The target is the HTH-type transcriptional regulator SarX from Staphylococcus aureus: MNTEKLETLLGFYKQYKALSEYIDKKYKLSLNDLAVLDLTMKHCKDEKVLMQSFLKTAMDELDLSRTKLLVSIRRLIEKERLSKVRSSKDERKIYIYLNNDDISKFNALFEDVEQFLNI

We start from this antibody Fv, with its heavy and light chains each numbered sequentially: VH: QVQLVQSGAEVKKPGASVKVSCKAFGYNFDYHIMHWVRQAPGQGLEWVGWIKPYSGKTRYAQKFQGRVTMTRDTSISTAYMELSRLRSDDTAVYYCARRGRFFFVGLDSWGQGTMVTVSS VL: DIQMTQSPSSVSASVGDRVTIACQASQYVNFNLNWYQQRPGKAPQLLIYAVLILQSGVPSRFSGSGSGTDFTLTINSLQPEDFATYYCQQYNGGLYTFGGGTKLEIK

Here is the predicted structure of the unmutated complex.
Amino acid sequence: MNTEKLETLLGFYKQYKALSEYIDKKYKLSLNDLAVLDLTMKHCKDEKVLMQSFLKTAMDELDLSRTKLLVSIRRLIEKERLSKVRSSKDERKIYIYLNNDDISKFNALFEDVEQFLNI
Amino acid sequence: QVQLVQSGAEVKKPGASVKVSCKAFGYNFDYHIMHWVRQAPGQGLEWVGWIKPYSGKTRYAQKFQGRVTMTRDTSISTAYMELSRLRSDDTAVYYCARRGRFFFVGLDSWGQGTMVTVSS
Amino acid sequence: DIQMTQSPSSVSASVGDRVTIACQASQYVNFNLNWYQQRPGKAPQLLIYAVLILQSGVPSRFSGSGSGTDFTLTINSLQPEDFATYYCQQYNGGLYTFGGGTKLEIK
């Protein structure tokens, strides 16, 4: 790898580190939380999705452990950025979804991220 | 499978307006910014602008400010570009193109193009 | 607006050759640069984004490098399907500008 390619990679590293610090300070979220949240918009925007089904999808797409994903999902629910509901027919089943307020907060957060990255 | 399908070719006289449509398939239309890019015959690519389907927010290249309007109808996953006060140098193929999400801001899926010919 | 200057405007090469295409921005654009390939009569296709990252399905003979204002696309061991026009494109500040293109022709 030549010097120019190495400098490009080091620049990416600095950018991700700066973003991670910015998001942590402003929102108390991690980059993993952003990745999980982005995936919820892809799969949960228009319908409730069974938690176990989402976890399987997220483990495959994000290459994150079940434990790390559950920490992120719990944090996103606690911060009112993701919603859950228990099935009235089978209380062992938990669904996740995005309500209108969740979607609004999603868009505001990712607008801020894009502005931070100047993209 | 992501697909963008555009409206058919148009022939217009100078001074008229044209409205090109782009219907999205295979992804969440609201989730991705939609761009419009044109290419005059034998020429390079020229960015016209983008629209955020969720909000309707737009940004246009300075050259087109005041002549272009981008809209969308999220209920049918369709984006529109309208160019007014046409002149012969607006003759071009007009493409819609989808932007990637998050850090992936490349135009990763393109429509087939719509030829707009402006001639007297 | 940021101007993008590509060089050369055209290049003649043979299958198996190594080709380098340059792109220069009129001001600093960080890592906000993409490369596209356009075959005759076809829509453009994303080749490389963020200077150096290959789009899914793009062969490893393509590579990109650079930062700031000076960027390079390299094609190692040209194949028949690589004869096309190549465009760089910056996206700094959410405003997009394409280079003038480089036509790669068979010798």
């Amino acid at each position: 790898m030549n010097t120019e390619k190495l400098e490009t990679l080091l620049g990416f590293y600095k950018q991700y580190k700066a973003l991670s610090e910015y998001i942590d300070k402003k929102y108390k979220l991690s980059l993993n939380d952003l990745a999980v949240l982005d995936l919820t918009m892809k799969h949960c925007k228009d319908e409730k999705v069974l938690m176990q089904s989402f976890l399987k999808t997220a483990m495959d797409e994000l290459d994150l452990s079940r434990t790390k994903l559950l920490v992120s999902i719990r944090r996103l629910i606690e911060k009112e950025r993701l919603s859950k509901v228990r099935s009235s027919k089978d209380e062992r089943k938990i669904y996740i979804y995005l309500n209108n307020d969740d979607i609004s907060k999603f868009n505001a957060l990712f607008e801020d991220v894009e502005q931070f990255l100047n993209i | 499978q992501v697909q963008l399908v555009q409206s058919g070719a148009e022939v217009k006289k100078p001074g008229a307006s044209v409205k090109v449509s782009c219907k999205a398939f295979g992804y969440n239309f609201d989730y991705h910014i939609m761009h419009w890019v044109r290419q005059a015959p034998g020429q390079g690519l020229e960015w016209v602008g983008w629209i955020k389907p969720y909000s309707g927010k737009t940004r246009y290249a300075q050259k087109f400010q005041g002549r272009v309007t981008m809209t969308r109808d999220t209920s049918i996953s369709t984006a529109y570009m309208e160019l007014s006060r046409l002149r012969s140098d607006d003759t071009a193929v007009y493409y819609c193109a989808r932007r990637g999400r998050f850090f992936f801001v490349g135009l990763d899926s393109w429509g087939q193009g719509t030829m707009v010919t402006v001639s007297s | 607006d940021i101007q993008m200057t590509q060089s050369p405007s055209s290049v003649s090469a043979s299958v198996g050759d190594r080709v380098t295409i340059a792109c220069q921005a009129s001001q600093y654009v960080n890592f906000n640069l993409n490369w596209y390939q356009q075959r005759p009569g076809k829509a453009p296709q994303l080749l490389i984004y963020a200077v150096l990252i290959l789009q899914s399905g793009v062969p490893s003979r393509f590579s990109g490098s650079g930062s700031g204002t000076d960027f390079t696309l390299t094609i190692n061991s040209l194949q028949p399907e690589d004869f096309a026009t190549y465009y760089c494109q910056q996206y700094n500040g959410g405003l997009y500008t394409f280079g003038g293109g480089t036509k790669l022709e068979i010798k």

Every structure and change in binding here is a computed prediction, unconfirmed by measurement.

## Step 1: Three loops

We begin with heavy N28S + light F31L + light Y91N. Heavy Asn28 grazes target Met41, Lys45 and Asp46, light Phe31 rests on target Thr8 and Gly11, and light Tyr91 covers target Ile119.

The predicted interface probably becomes weaker, so the starting design remains the current lead. Heavy Ser28 stays peripheral, light Leu31 meets target Gly11 and Phe12, and light Asn91 hardly reaches Ile119. Uncovering that hydrophobic side chain may be the cost, though no substitution is isolated.

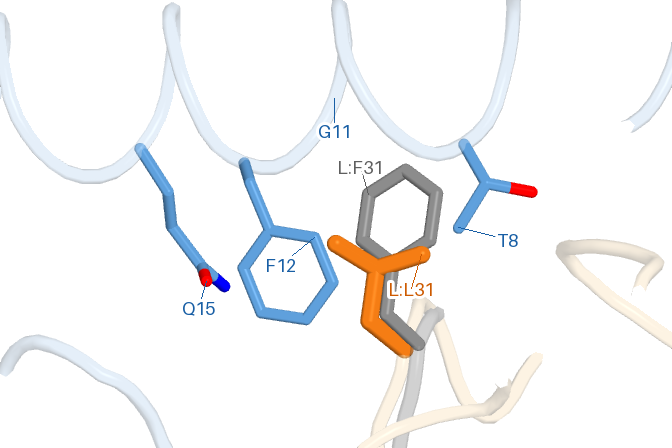
Light F31L, with the old side chain gray and the new one orange, beside target Thr8, Gly11, Phe12 and Gln15 in blue. Dashes in these pictures mark polar contacts in a single prediction; the text counts only contacts that most of the models share.

## Step 2: Two light-chain rings

Light F31L + light Y91Q again replaces the ring on target Thr8 and Gly11 and the ring on target Ile119.

This yields a looser binder in the prediction, and we leave it behind. Light Leu31 contacts target Thr8, Gly11 and Phe12, but light Gln91 only skims Asn118 and Ile119. Since the leucine keeps its patch covered, the missing tyrosine is the likelier cause.

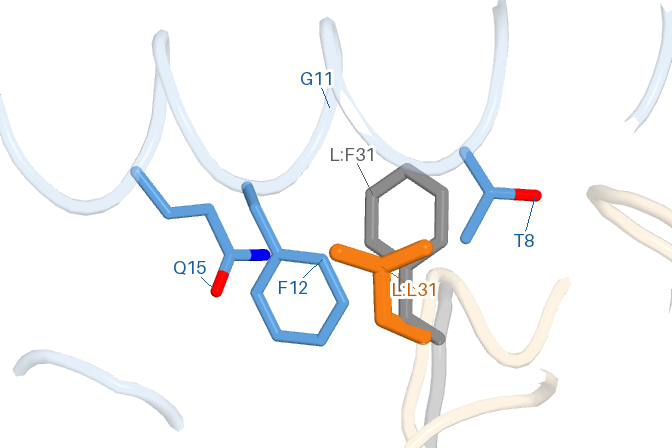
Light F31L beside target Thr8, Gly11, Phe12 and Gln15.

## Step 3: Light position 94

Light G94L puts a branched side chain on a CDR-L3 glycine that just brushes target Asn118 and Ile119.

The target is predicted to be bound far worse than by the current lead, which stays. The binder cannot be placed reliably, so we have no new contacts to read. Perhaps leucine lacks room, or the loop needs glycine's backbone freedom.

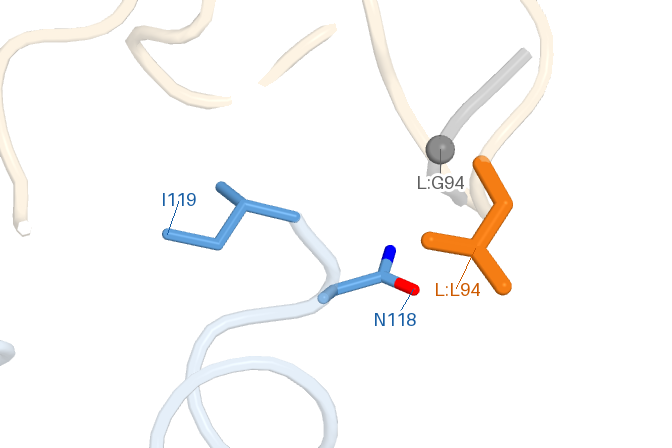
Light G94L beside target Asn118 and Ile119.

## Step 4: Position 31 in both chains

Heavy Y31V + light F31A shrinks two aromatics, the first lying on target Met41, the second on target Thr8 and Gly11.

The modelled interface becomes weaker, and neither substitution is kept. Heavy Val31 touches target Met41 and Phe106, while light Ala31 touches target Phe12. Light Asn32 and light Ser65 lose their hydrogen bonds to the target. Smaller side chains plausibly bury less surface, but we cannot divide the blame.

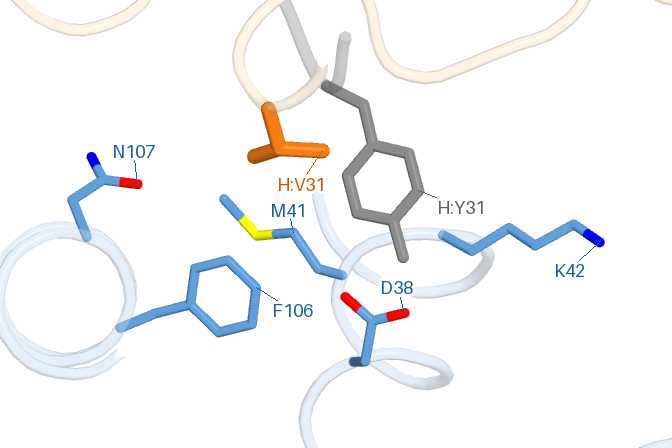
Heavy Y31V among target Asp38, Met41, Lys42, Phe106 and Asn107.

## Step 5: Heavy position 102

Heavy F102I changes a CDR-H3 ring that sits against target Leu34 and Phe110.

The result is predicted to be a tighter binder, and it becomes the current lead. Heavy Ile102 lies along target Phe110, Val113, Glu114 and Leu117, and heavy Lys57 gains a salt bridge to target Glu111. In this setting, the branched side chain seems to fit the helix face more closely.

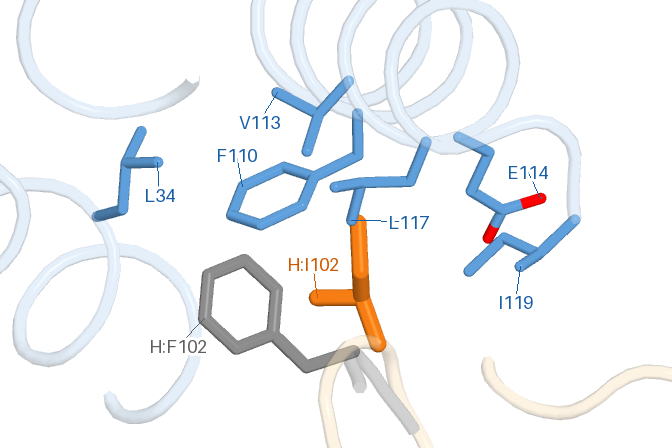
Heavy F102I among target Leu34, Phe110, Val113, Glu114 and Leu117.

## Step 6: Polar and nonpolar contacts

Next comes heavy K52Y + heavy I102L + light N92T. Heavy Lys52 pairs with target Glu111, heavy Ile102 lines that helix face, and light Asn92 hydrogen-bonds to target Asn118.

We expect the target to be bound about as well as by the current lead, which we retain. Heavy Tyr52 hydrogen-bonds to target Asn107, heavy Leu102 keeps only target Phe110 and Val113, and light Thr92 scarcely meets Asn118. Gains and losses may cancel.

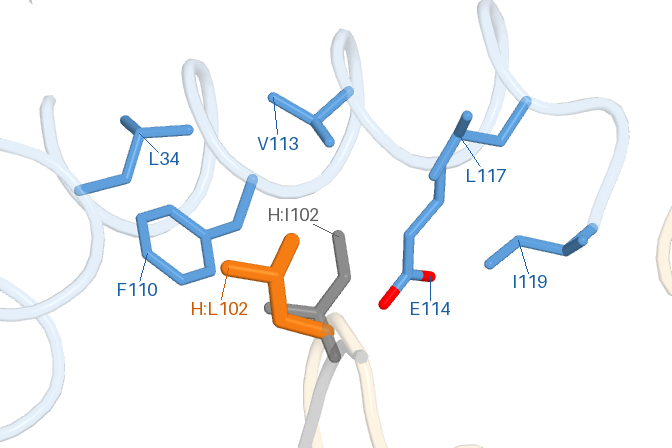
Heavy I102L among target Leu34, Phe110, Val113, Glu114 and Leu117.

## Step 7: Light position 93

Light G93N alters a glycine whose backbone hydrogen-bonds to the backbone of target Asn118.

The computed interface probably becomes weaker, so the glycine stays. Light Asn93 preserves that bond and adds further hydrogen bonding to Asn118, but heavy Asp30 and heavy Lys57 lose their salt bridges to target Lys45 and Glu111. The local gain may shift the binder at the expense of distant contacts.

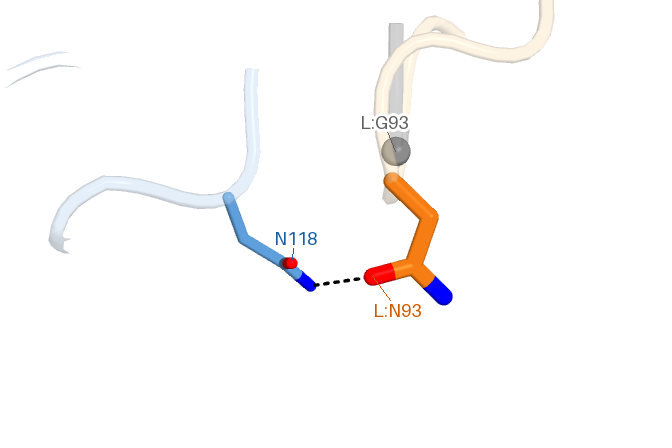
Light G93N beside target Asn118.

## Step 8: Heavy position 52

Now take heavy K52Y alone, replacing the CDR-H2 lysine that forms a salt bridge with target Glu111.

This yields a binder predicted to be roughly equivalent to the current lead, and it is not adopted. Heavy Tyr52 hydrogen-bonds to target Asn107, which heavy Tyr31 now touches too. It looks like an even trade between polar partners.

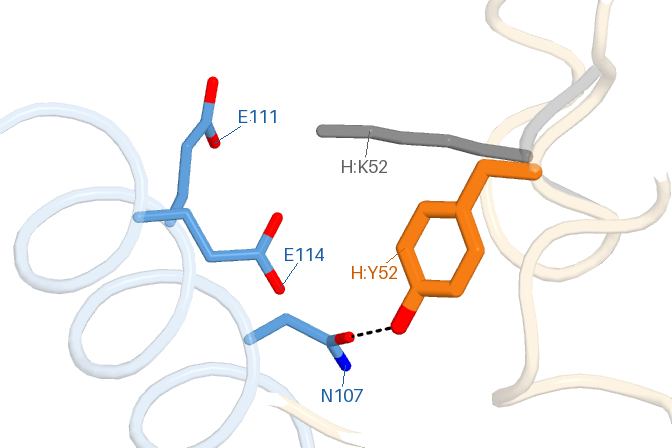
Heavy K52Y near target Asn107, Glu111 and Glu114.

## Step 9: Hydrophobic side chains

Consider heavy F103L + light F31L + light I53F. Heavy Phe103 leans on target Tyr16, light Phe31 on target Thr8, Gly11 and Phe12, and light Ile53 on that same Phe12.

The target is predicted to be bound slightly better, and all three substitutions enter the current lead. Heavy Leu103 merely grazes target Leu117, while light Leu31, Leu52 and Phe53 gather around target Phe12. A snugger hydrophobic cluster could explain the gain, but the credit belongs to the set.

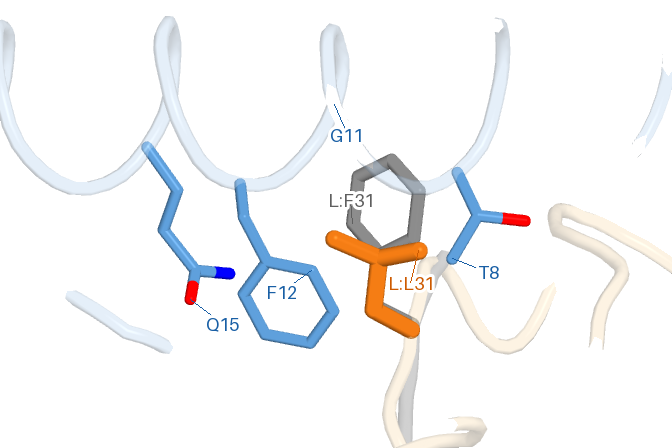
Light F31L beside target Thr8, Gly11, Phe12 and Gln15.

## Step 10: Heavy positions 28 and 104

In heavy N28S + heavy F104G, the asparagine lightly brushes target Met41 and Lys45, and the phenylalanine has no lasting contact with the target.

The predicted interface becomes neither stronger nor weaker, so the current lead stands. Heavy Ser28 meets target Lys42, heavy Gly104 remains unengaged, and heavy Ile102 slips off target Phe110. Neither original side chain appears essential.

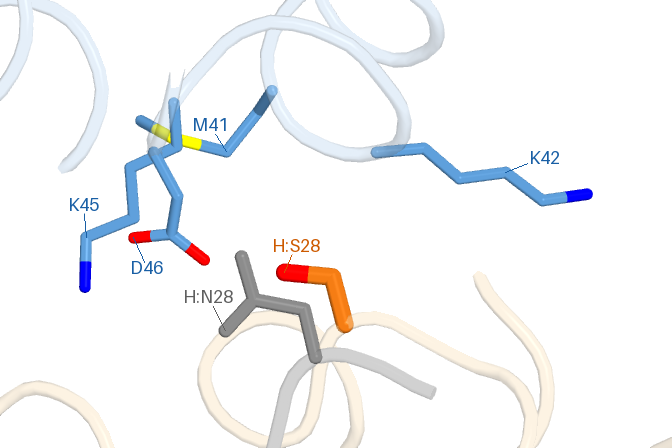
Heavy N28S near target Met41, Lys42, Lys45 and Asp46.

## Step 11: Revisiting heavy position 102

Heavy I102F restores the original ring where isoleucine now rests on target Phe110.

The modelled binder is about equivalent to the current lead, which keeps its isoleucine. Heavy Phe102 touches target Leu34 and Phe110, and light Asn32 regains its hydrogen bond to the backbone of target Asn118. Isoleucine's earlier advantage apparently depends on the surrounding residues, which have since changed.

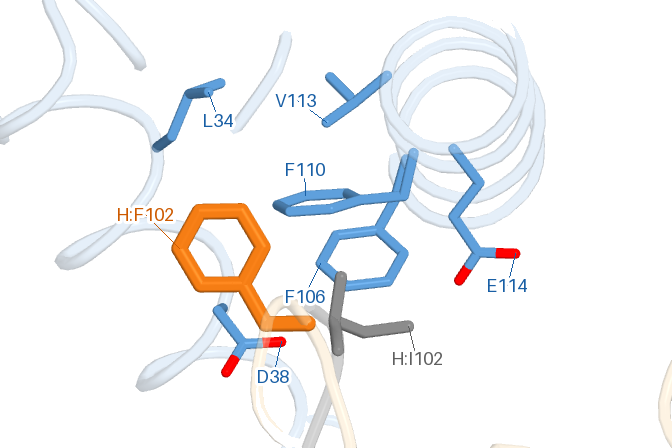
Heavy I102F among target Leu34, Asp38, Phe106, Phe110, Val113 and Glu114.

## Step 12: A heavy-chain pair

Heavy K52Y + heavy I102F replaces both the lysine paired with target Glu111 and the isoleucine on target Phe110.

We expect the target to be bound better, and this becomes the current lead. Heavy Tyr52 lies against target Asn107 and hydrogen-bonds to it. Heavy Phe102 contacts target Phe110 and Glu114, the backbone of heavy Leu103 bonds to that glutamate, and heavy Val105 reaches target Ile119. Only the tyrosine separates this design from step 11, so it seems to help here, despite making no difference in step 8's background.

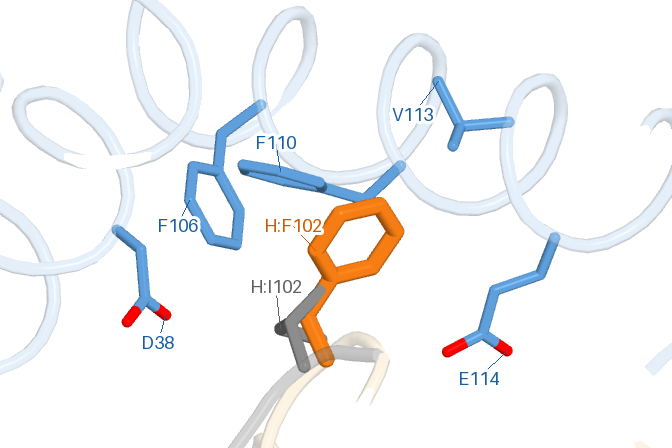
Heavy I102F among target Asp38, Phe106, Phe110, Val113 and Glu114.

## Step 13: Light position 92

Light N92Q lengthens the side chain that hydrogen-bonds to target Asn118.

The computed interface stays about as strong, and we keep the asparagine. Light Gln92 loses the bond, while heavy Lys57 pairs with target Glu111 and light Ser63 bonds to target Lys5. The original bond is perhaps modest in value, or offset elsewhere.

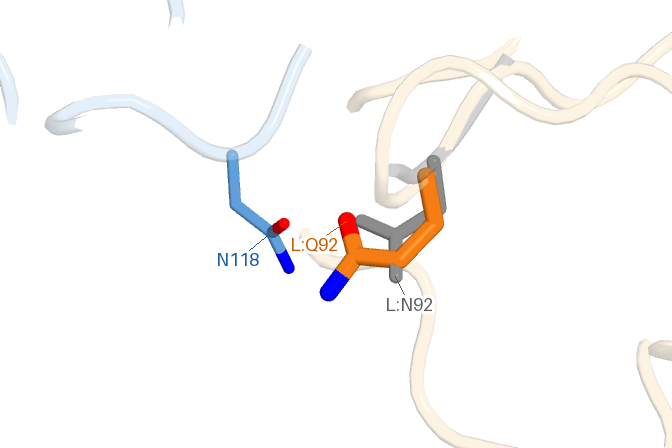
Light N92Q beside target Asn118.

## Step 14: CDR-H1 and CDR-L3

Now we try heavy N28D + light Y91T + light N92Q. Heavy Asn28 skims target Lys45 and its neighbours, light Tyr91 covers target Ile119, and light Asn92 bonds to target Asn118.

The prediction is a looser binder, so the current lead holds. Heavy Asp28 forms a salt bridge with target Lys45 and light Gln92 rests on Asn118, but light Thr91 has little hold on Ile119. Because light N92Q alone is neutral, suspicion falls on the other two, especially the lost ring, echoing steps 1 and 2.

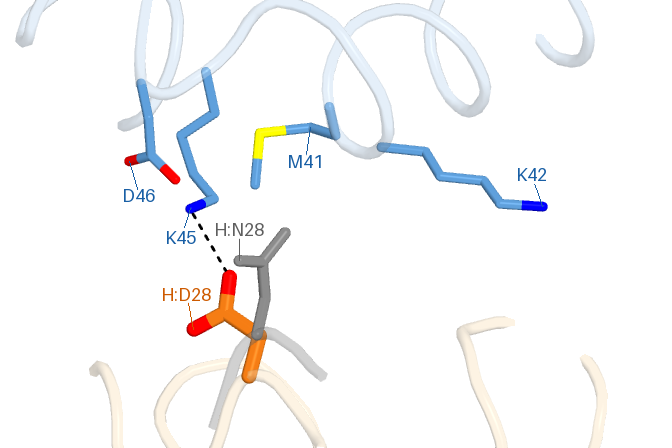
Heavy N28D near target Met41, Lys42, Lys45 and Asp46.

## Step 15: Light position 52

Light L52S replaces a CDR-L2 leucine in contact with target Thr8, Leu9 and Phe12.

The target is predicted to be bound far worse, and the leucine stays. No dependable arrangement of the complex emerges. A small, polar serine presumably cannot cover this largely hydrophobic stretch of helix.

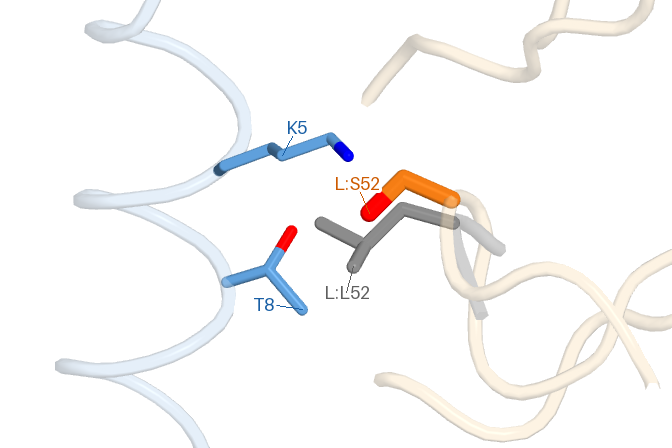
Light L52S near target Lys5 and Thr8, with the old binder superimposed on the new pose.

## Step 16: Light position 51

Light V51L enlarges the neighbouring valine, which sits against target Thr8.

The modelled interface is about as strong as before, leaving the current lead unchanged. Light Leu51 only brushes Thr8 and light Ala50 leaves target Phe12, while the backbone of light Gly66 gains a bond to target Glu4. The extra bulk seems tolerated without adding anything.

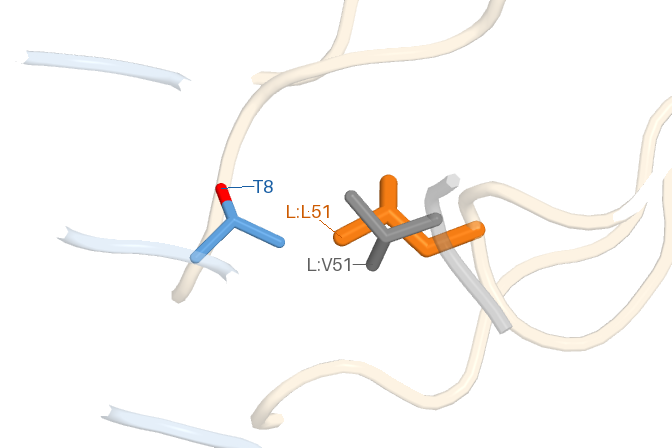
Light V51L beside target Thr8.

## Step 17: An acid, a ring and a glycine

Here we have heavy D30T + light Y91F + light G93N. Heavy Asp30 now has no stable target partner, light Tyr91 covers target Ileu119's side chain, and light Gly93 bonds backbone to backbone with target Asn118.

This yields a binder predicted to be looser, and we set it aside. Heavy Thr30 stays unengaged, and light Phe91 and Asn93 preserve the old contacts. However, light Asn92 loses its bond to target Asn118, and heavy Phe102 and Leu103 release target Glu114. Step 7 makes light G93N a suspect, though the other substitutions may contribute.

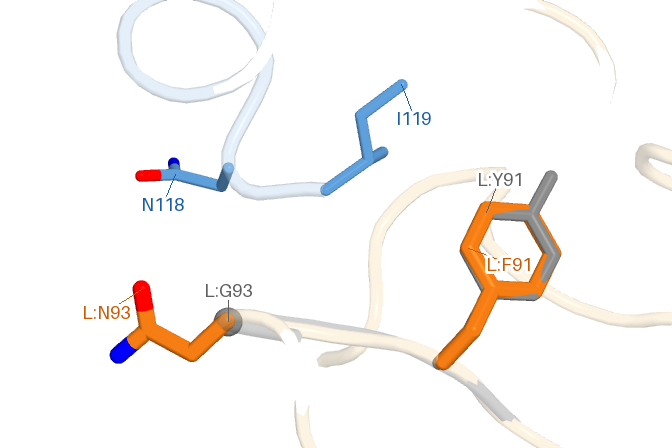
Light G93N + light Y91F beside target Asn118 and Ile119.

## What the predictions favor

The best design overall comes from step 12 and is predicted to bind far better than the start. It carries heavy K52Y + heavy F103L + light F31L + light I53F: VH: QVQLVQSGAEVKKPGASVKVSCKAFGYNFDYHIMHWVRQAPGQGLEWVGWIYPYSGKTRYAQKFQGRVTMTRDTSISTAYMELSRLRSDDTAVYYCARRGRFLFVGLDSWGQGTMVTVSS VL: DIQMTQSPSSVSASVGDRVTIACQASQYVNLNLNWYQQRPGKAPQLLIYAVLFLQSGVPSRFSGSGSGTDFTLTINSLQPEDFATYYCQQYNGGLYTFGGGTKLEIK

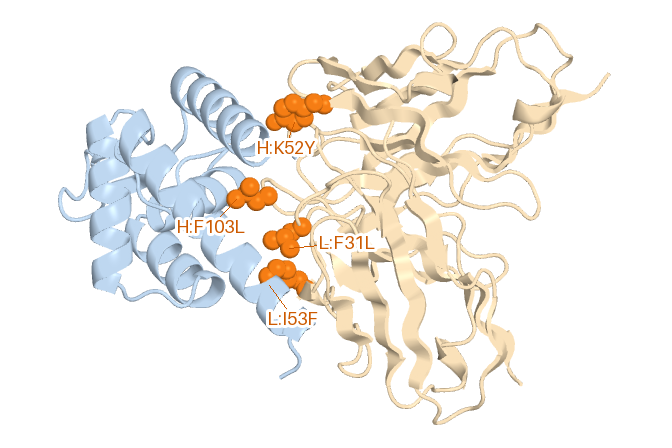
The final complex, with the target pale blue, the binder pale orange and side chains that differ from the start as orange spheres.

So what does SarX want? Around target Thr8, Leu9 and Phe12, the predictions favor hydrophobic cover. Light Leu52 has the clearest support, with light Leu31 and Phe53 alongside it.

Along the helix from target Asn107 to Glu114, they favor heavy Tyr52 combined with heavy Phe102. The preferred hydrophobic shape at heavy position 102 depends on context, so judge these residues together. Heavy Tyr31 covers target Met41, and heavy Arg99 and Arg101 form salt bridges with target Glu114 and Asp38, respectively, although neither arginine is varied here.

At the target's tail, they favor a ring at light position 91 against Ile119, and glycines at light positions 93 and 94 beside Asn118. Light positions 51 and 92 are more forgiving.

The predictions argue against a small polar residue at light position 52, bulk at light position 94 and probably 93, and combinations that remove the ring at light position 91, even when they add a hydrogen bond or salt bridge elsewhere.